# Designing a nanobody against an EfeO-type cupredoxin-like domain

The target is an EfeO-type cupredoxin-like domain-containing protein from Gammaproteobacteria.

Target sequence: MGLIAGLSLGLSFPLHADNLPGFSLTAKDGRFLPEQIDIPAGQKVRLVVKNEGPGPEEFESSALNREKVILPGKSAEIFIGPLKPGTYDFYGEFHPQTARGRIVAR

Starting nanobody, numbered sequentially along the chain: EVKLVESGGGLVQPGGSLRLSCAASGSIRNFSLMGWYRQTPGKQRDLVADISAGGSTKYGDSVKGRFTISRDNTKNTVYLQMNSLKPEDTAVYYCYGITFSLKLYWGQGTQVTVSS

Computed backbone of the complex, before any changes:
Amino acid sequence: MGLIAGLSLGLSFPLHADNLPGFSLTAKDGRFLPEQIDIPAGQKVRLVVKNEGPGPEEFESSALNREKVILPGKSAEIFIGPLKPGTYDFYGEFHPQTARGRIVAR
Amino acid sequence: EVKLVESGGGLVQPGGSLRLSCAASGSIRNFSLMGWYRQTPGKQRDLVADISAGGSTKYGDSVKGRFTISRDNTKNTVYLQMNSLKPEDTAVYYCYGITFSLKLYWGQGTQVTVSS
């Protein structure tokens, strides 16, 4: 009496991978979009920054202690946290007056 | 560490030409990208031009057809030939370089003034 239909899909686990919450940021037109990203406090997250502009950009944040150059048409992963609840500003080194935003951890 | 030094800026009448140089204190062969941004007071920086190690170039829309960037690895220098200059080209021009390891270097800037 065996009524169990086992659908066995091959489980594909990346070796040593964390299932981190992922967030996206785009550098375009001298700006970062979106200007605010809400993340869970107390938890490590992955931020993927894609540069859609014609020139390089640098994600810069002293509050997060992060800086990362992103070449045109490329993406970079930036790992953040665990953070205490709060607001963490960032900007673009190549467009420091317009490429701005914040990470809000809650 | 590599130091970048710009030269060739100055005062020029509309329609005139200038050639900027960006001389590195060491080899530029490790730079995947070198180029120029410009800063007008009270405005943000704009891409002027850059050139890859492989010789591929990009230009900002406002300078396309008037400016030419070139790279001389034997002299460790990047050049910007600026023709048909306009008052709106007035800015501080900054040389930059990005290495294959994604390290960013800036020059100190050189003033270009186009005045009728």

All structures and binding outcomes described here are computational predictions, and none comes from an experiment.

## 1. Variant S32A

Ser32, in the binder's CDR1, only grazes the target's Leu71. With S32A, the binder likely ranks alongside the starting design, which remains the incumbent. Alanine makes no lasting contact, so the hydroxyl appears dispensable.

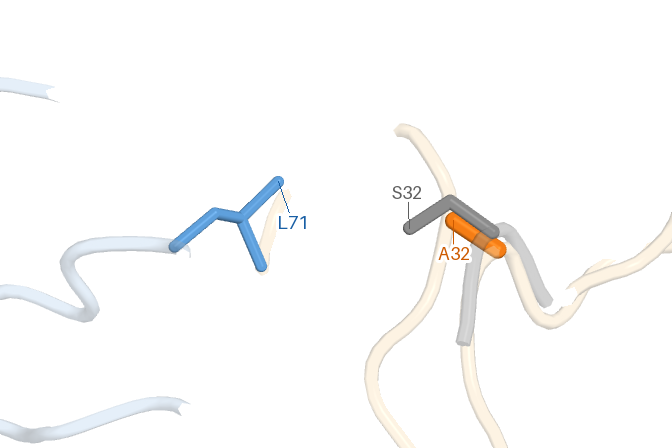
S32A beside Leu71, with the old side chain in gray, the new one in orange and target residues in blue. Throughout, dashed lines are the polar contacts of just the one model drawn; the text follows the consensus of the predictions, so the two can differ.

## 2. Variant Y96R

Tyr96, in CDR3, rests against the target's Pro56 and Phe94. As a variant of the incumbent, Y96R is predicted to be a far weaker binder. No reliable binding pose emerges, plausibly because a long, charged side chain is costly to bury against these nonpolar rings.

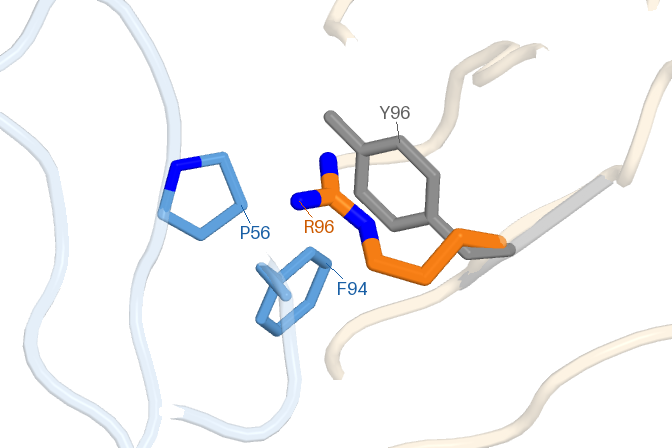
Y96R overlaid on the earlier design's pose, with target residues Pro56 and Phe94.

## 3. Variant L102I

Leu102 of CDR3 lies against the target's Leu71. For L102I, binding is expected to fall. Isoleucine contacts the target's Val69 instead, while the binder's Tyr37 and Arg45 pick up target His95 and Pro96, respectively. These additions apparently do not make up for leaving Leu71.

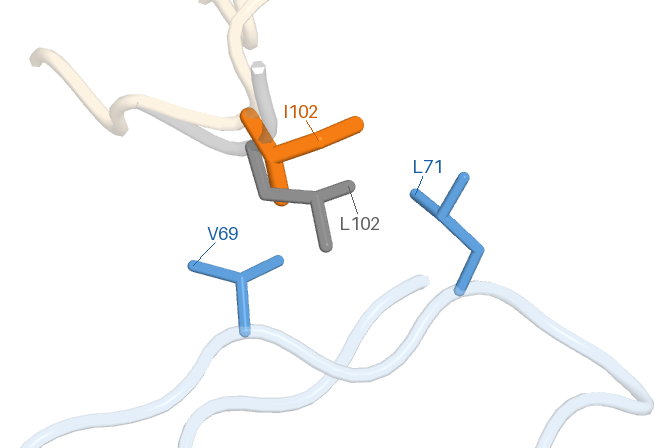
L102I with target residues Val69 and Leu71.

## 4. Variant Y96N

This change replaces Tyr96, which meets the target's Pro56 and Phe94, with a small, neutral amide. Following Y96N, the complex is predicted to be more stable, and the variant becomes the incumbent. Asn96 only brushes Phe94, but the binder's Gln44 gains packing against target His95 and a hydrogen bond to the backbone of target Gln97. A short side chain may let the nanobody settle in a way that neither tyrosine nor arginine permits.

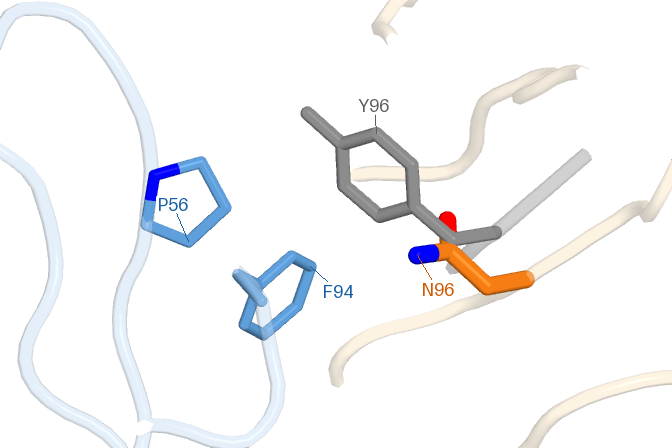
Y96N with target residues Pro56 and Phe94.

## 5. Variant L104V

Leu104, in CDR3, presses on the target's Phe94. Due to L104V, the modelled interaction is severely undermined. Valine still touches Phe94, and the binder's Ile98 now reaches that ring too, so the contacts alone do not explain the loss.

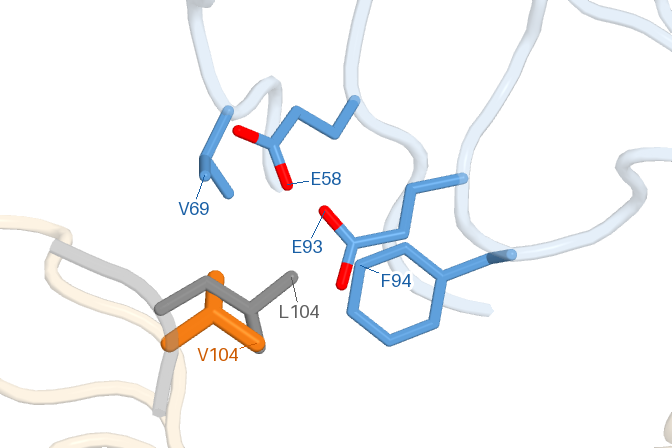
L104V with target residues Glu58, Val69, Glu93 and Phe94.

## 6. Variant I98V

Ile98 of CDR3 spans the target's Pro56, Val69 and Leu71. I98V is a large predicted loss for binding. Valine, smaller by one carbon, retains only Val69, which suggests that isoleucine's full reach is needed to cover this hydrophobic patch.

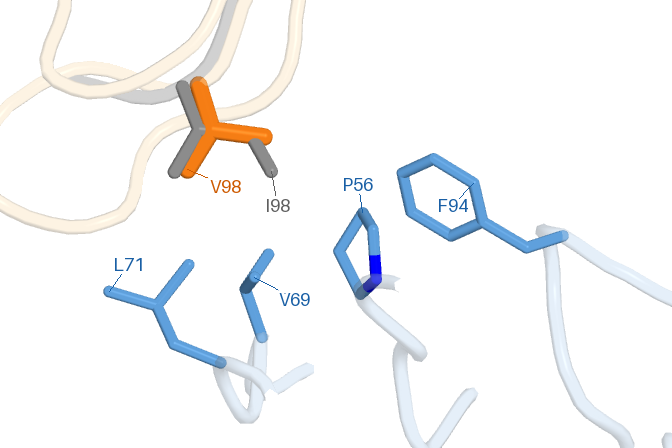
I98V with target residues Pro56, Val69, Leu71 and Phe94.

## 7. Variant N30S

Asn30, in CDR1, has no persistent contact with the target. With N30S, the binder likely ranks level with the incumbent, and the change is not kept. Serine is equally unengaged, as befits a position outside the interface.

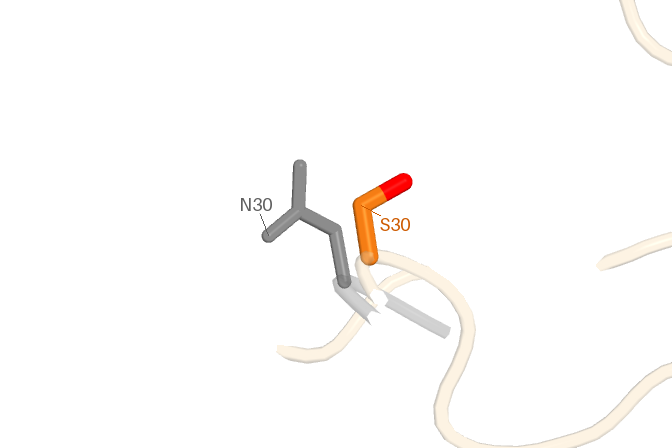
N30S, with no target residue near enough to be drawn.

## 8. Variant I98L

Here Ile98, which covers the target's Pro56, Val69 and Leu71, becomes its isomer leucine. As a variant of the incumbent, I98L is computed to be a much weaker binder. It cannot be placed on the target with confidence. Since size and hydrophobicity are nearly unchanged, the position of the branch probably matters.

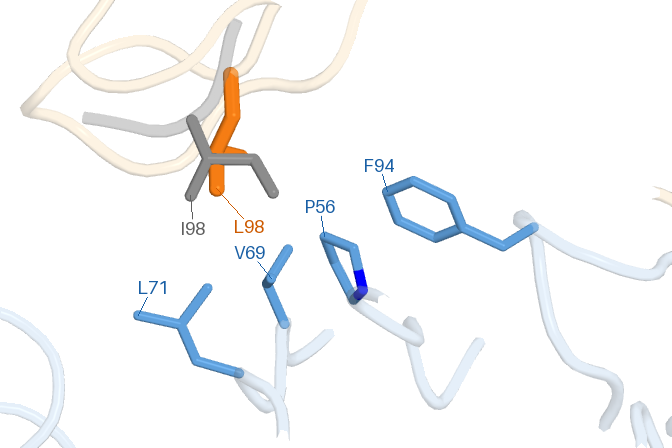
I98L with target residues Pro56, Val69, Leu71 and Phe94.

## 9. Variant L102M

Methionine replaces Leu102, the binder residue lying on the target's Leu71. For L102M, binding is expected to hold, and the incumbent keeps leucine. Methionine preserves the Leu71 contact that isoleucine loses, perhaps because its flexible chain can follow leucine's path.

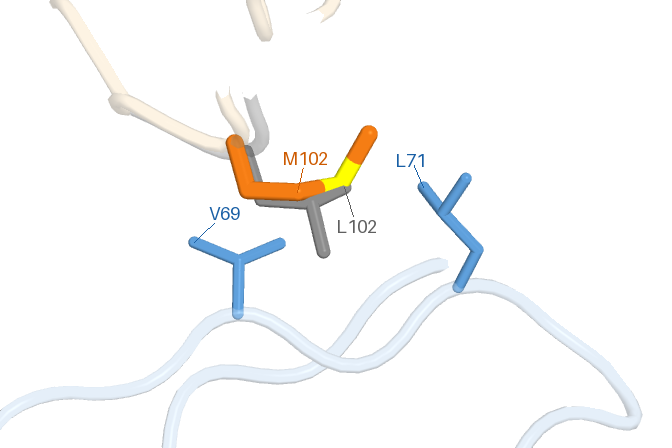
L102M with target residues Val69 and Leu71.

## 10. Variant L104I

Leu104, set against the target's Phe94, is exchanged for isoleucine. Following L104I, the predicted complex is far less stable, and no dependable pose is found. Isoleucine and valine both branch at the β-carbon, so their shared failure suggests that this site accommodates bulk near the backbone poorly.

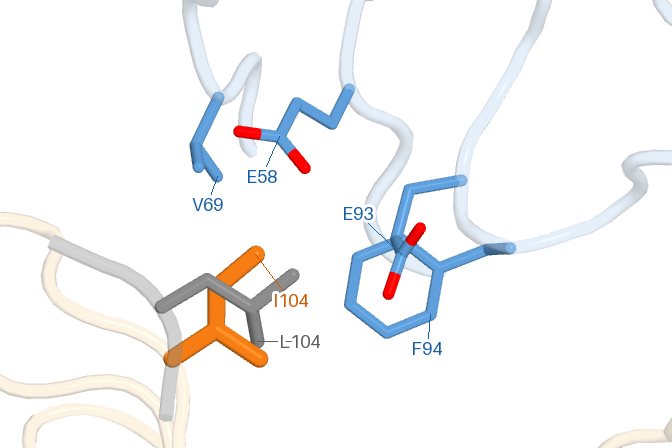
L104I with target residues Glu58, Val69, Glu93 and Phe94.

## 11. Variant D50W

Asp50, in CDR2, makes no sustained contact with the target. Due to D50W, the modelled interaction is reinforced, and the change joins Y96N in the incumbent. Trp50 packs against the target's Pro72 and forms a hydrogen bond to the backbone of its Pro54, while the binder's Lys58 loses its own bond to that backbone. Binder residues Leu33, Tyr37 and Leu47 also gain packing against target Pro72, Pro56 and Pro54, respectively. The indole probably suits this proline-rich surface because it combines a broad nonpolar face with a hydrogen-bond donor.

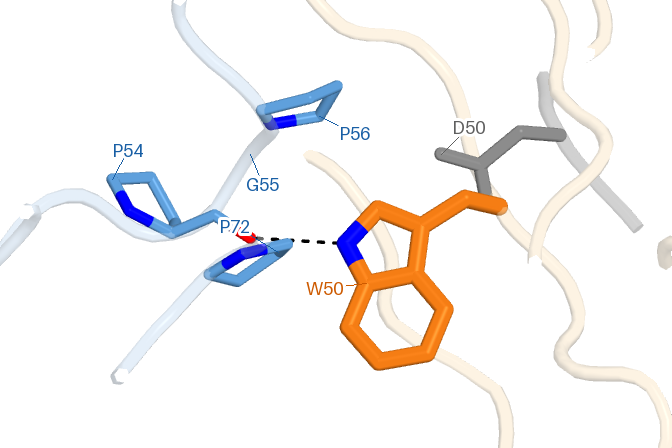
D50W with target residues Pro54, Gly55, Pro56 and Pro72.

## 12. Variant K58F

Lys58 of CDR2 still leans on the target's Pro54. K58F is a predicted gain for binding and is carried forward. Phenylalanine keeps the Pro54 contact, although the binder's Leu47 loses its own. With lysine no longer bonding to the backbone there, an aromatic ring is plausibly the better partner for proline.

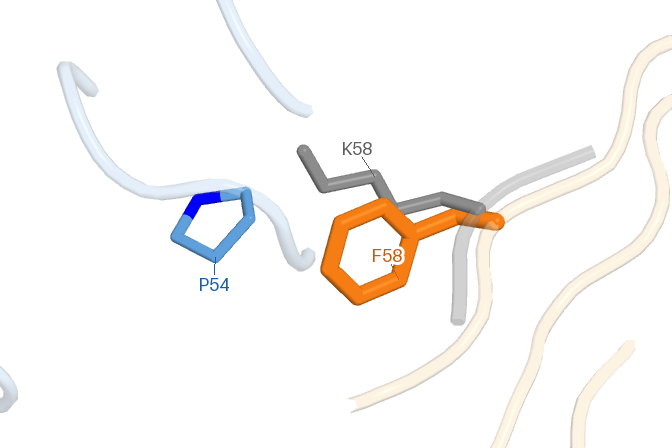
K58F with target residue Pro54.

## 13. Variant S32L

Ser32, in marginal contact with the target's Leu71, is enlarged to leucine. With S32L, the binder likely ranks below the incumbent. Leu32 does pack against Leu71, so the contacts offer no clear explanation. Since alanine is tolerated in the starting design, crowding is one possibility.

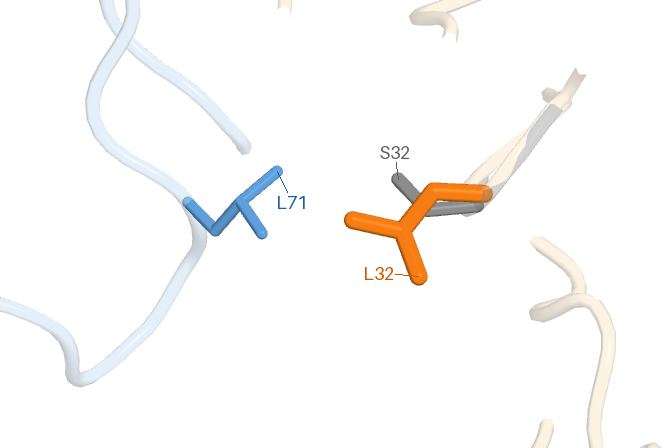
S32L with target residue Leu71.

## 14. Variant S56V

The binder's Ser56, in CDR2, has no stable partner on the target. As a variant of the incumbent, S56V is predicted to be an equally effective binder, and it is not adopted. Valine finds no partner either, so its added hydrophobic surface presumably goes unused.

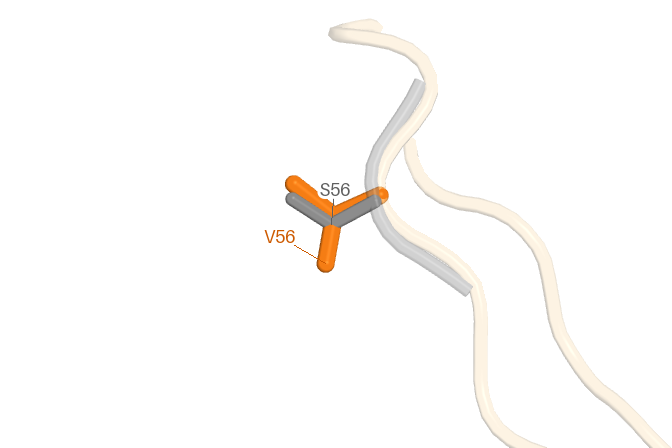
S56V, with no target residue close enough to appear.

## 15. Variant W50D

This change restores aspartate in place of Trp50, which engages the target's Pro72 and the backbone of Pro54. For W50D, binding is expected to fall steeply, and the pose becomes uncertain. Earlier designs dock with Asp50, but they also carry Lys58. With Phe58 present, removing tryptophan leaves neither side chain able to bond to the Pro54 backbone, which may compound the lost packing.

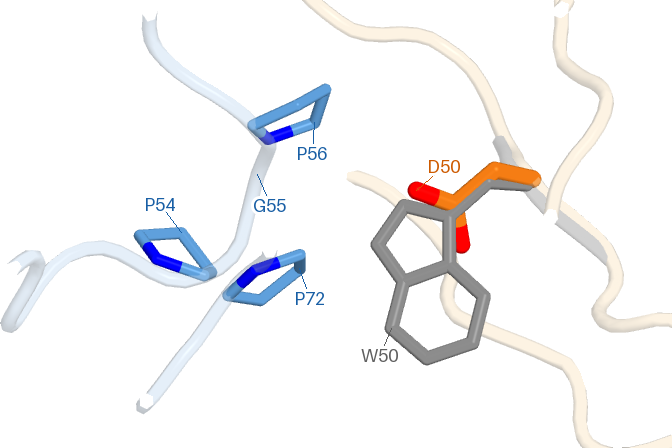
W50D overlaid on the earlier design's pose, with target residues Pro54, Gly55, Pro56 and Pro72.

## 16. Variant I98Q

Glutamine takes the place of Ile98 over the target's Pro56, Val69 and Leu71. Following I98Q, the complex is computed to be much less stable. No convincing pose results, probably because the amide would have to shed water against side chains that offer no hydrogen bonds in return.

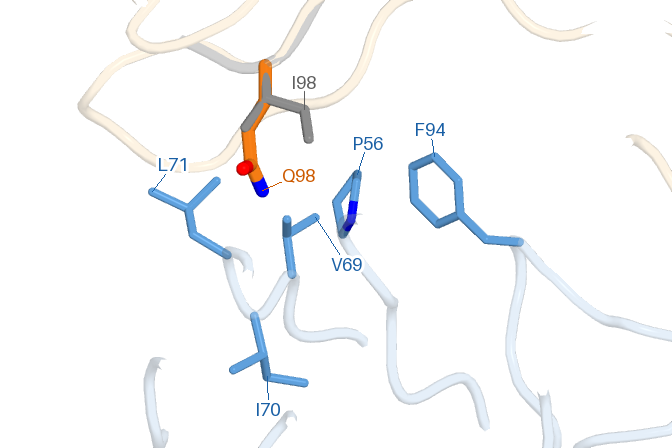
I98Q overlaid on the earlier design's pose, with target residues Pro56, Val69, Ile70, Leu71 and Phe94.

## 17. Variant I98K

Lysine is introduced where Ile98 meets the target's Pro56, Val69 and Leu71. Due to I98K, the predicted interaction is greatly weakened, again without a well-defined pose. Burying a charge probably adds to the cost of losing isoleucine's shape, which even valine and leucine fail to reproduce.

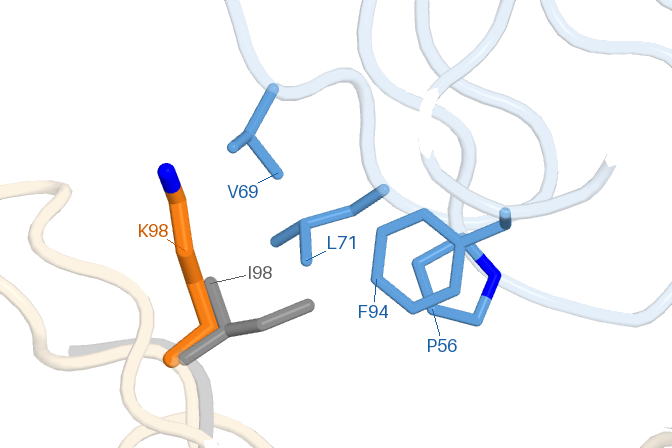
I98K overlaid on the earlier design's pose, with target residues Pro56, Val69, Leu71 and Phe94.

## 18. Variant L102W

Leu102, in contact with the target's Leu71, gives way to tryptophan. L102W is a predicted loss for binding. Trp102 still reaches Leu71, so that contact is not sufficient in itself. The large, rigid ring may fit less comfortably than leucine or methionine.

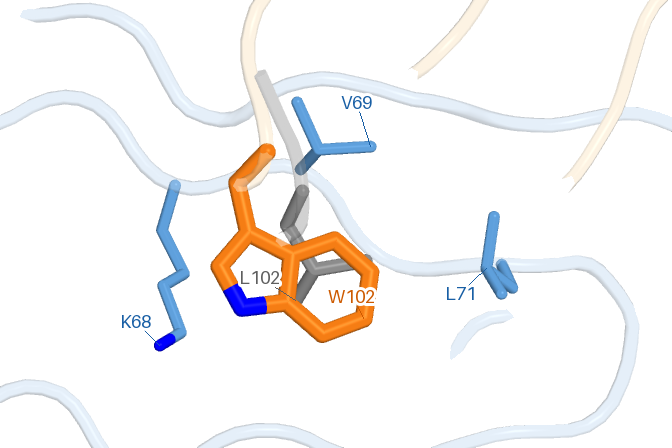
L102W with target residues Lys68, Val69 and Leu71.

## The resulting design and the target's preferences

The best design carries Y96N/D50W/K58F and is predicted to bind far better than the starting nanobody.

Final sequence: EVKLVESGGGLVQPGGSLRLSCAASGSIRNFSLMGWYRQTPGKQRDLVAWISAGGSTFYGDSVKGRFTISRDNTKNTVYLQMNSLKPEDTAVYYCNGITFSLKLYWGQGTQVTVSS

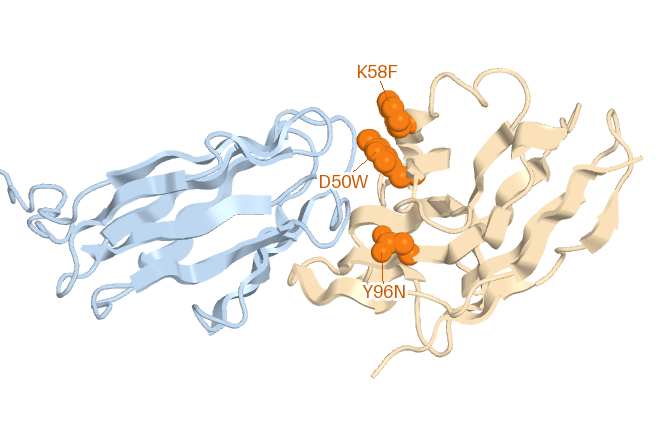
The final complex, with the target in pale blue, the binder in pale orange and side chains that differ from the start as orange spheres.

The predictions favor a closely fitted, largely nonpolar interface. In CDR3, they call for isoleucine at 98, across the target's Pro56, Val69 and Leu71, and leucine at 104, against its Phe94. Position 102 accepts leucine or methionine on target Leu71. At 96, a small, neutral asparagine is preferred to tyrosine or arginine, and in the final model it joins the binder's Tyr37 and Trp106 against Phe94.

In CDR2, the predictions favor aromatic rings facing the target's prolines: tryptophan at 50, for Pro72 and the Pro54 backbone, and phenylalanine at 58, for Pro54. The binder's Leu33 adds packing against target Pro56 and Pro72, and its Gln44 forms hydrogen bonds to target Thr98 and the Gln97 backbone, although no variant tests either position.

The changes to avoid, on this evidence, are polar or charged residues at 98, arginine at 96, a return to aspartate at 50, leucine at 32, and isoleucine or tryptophan at 102. Even conservative aliphatic swaps at 98 and 104 carry large predicted penalties, whereas the changes tried at binder positions 30 and 56, away from the target, make no appreciable difference.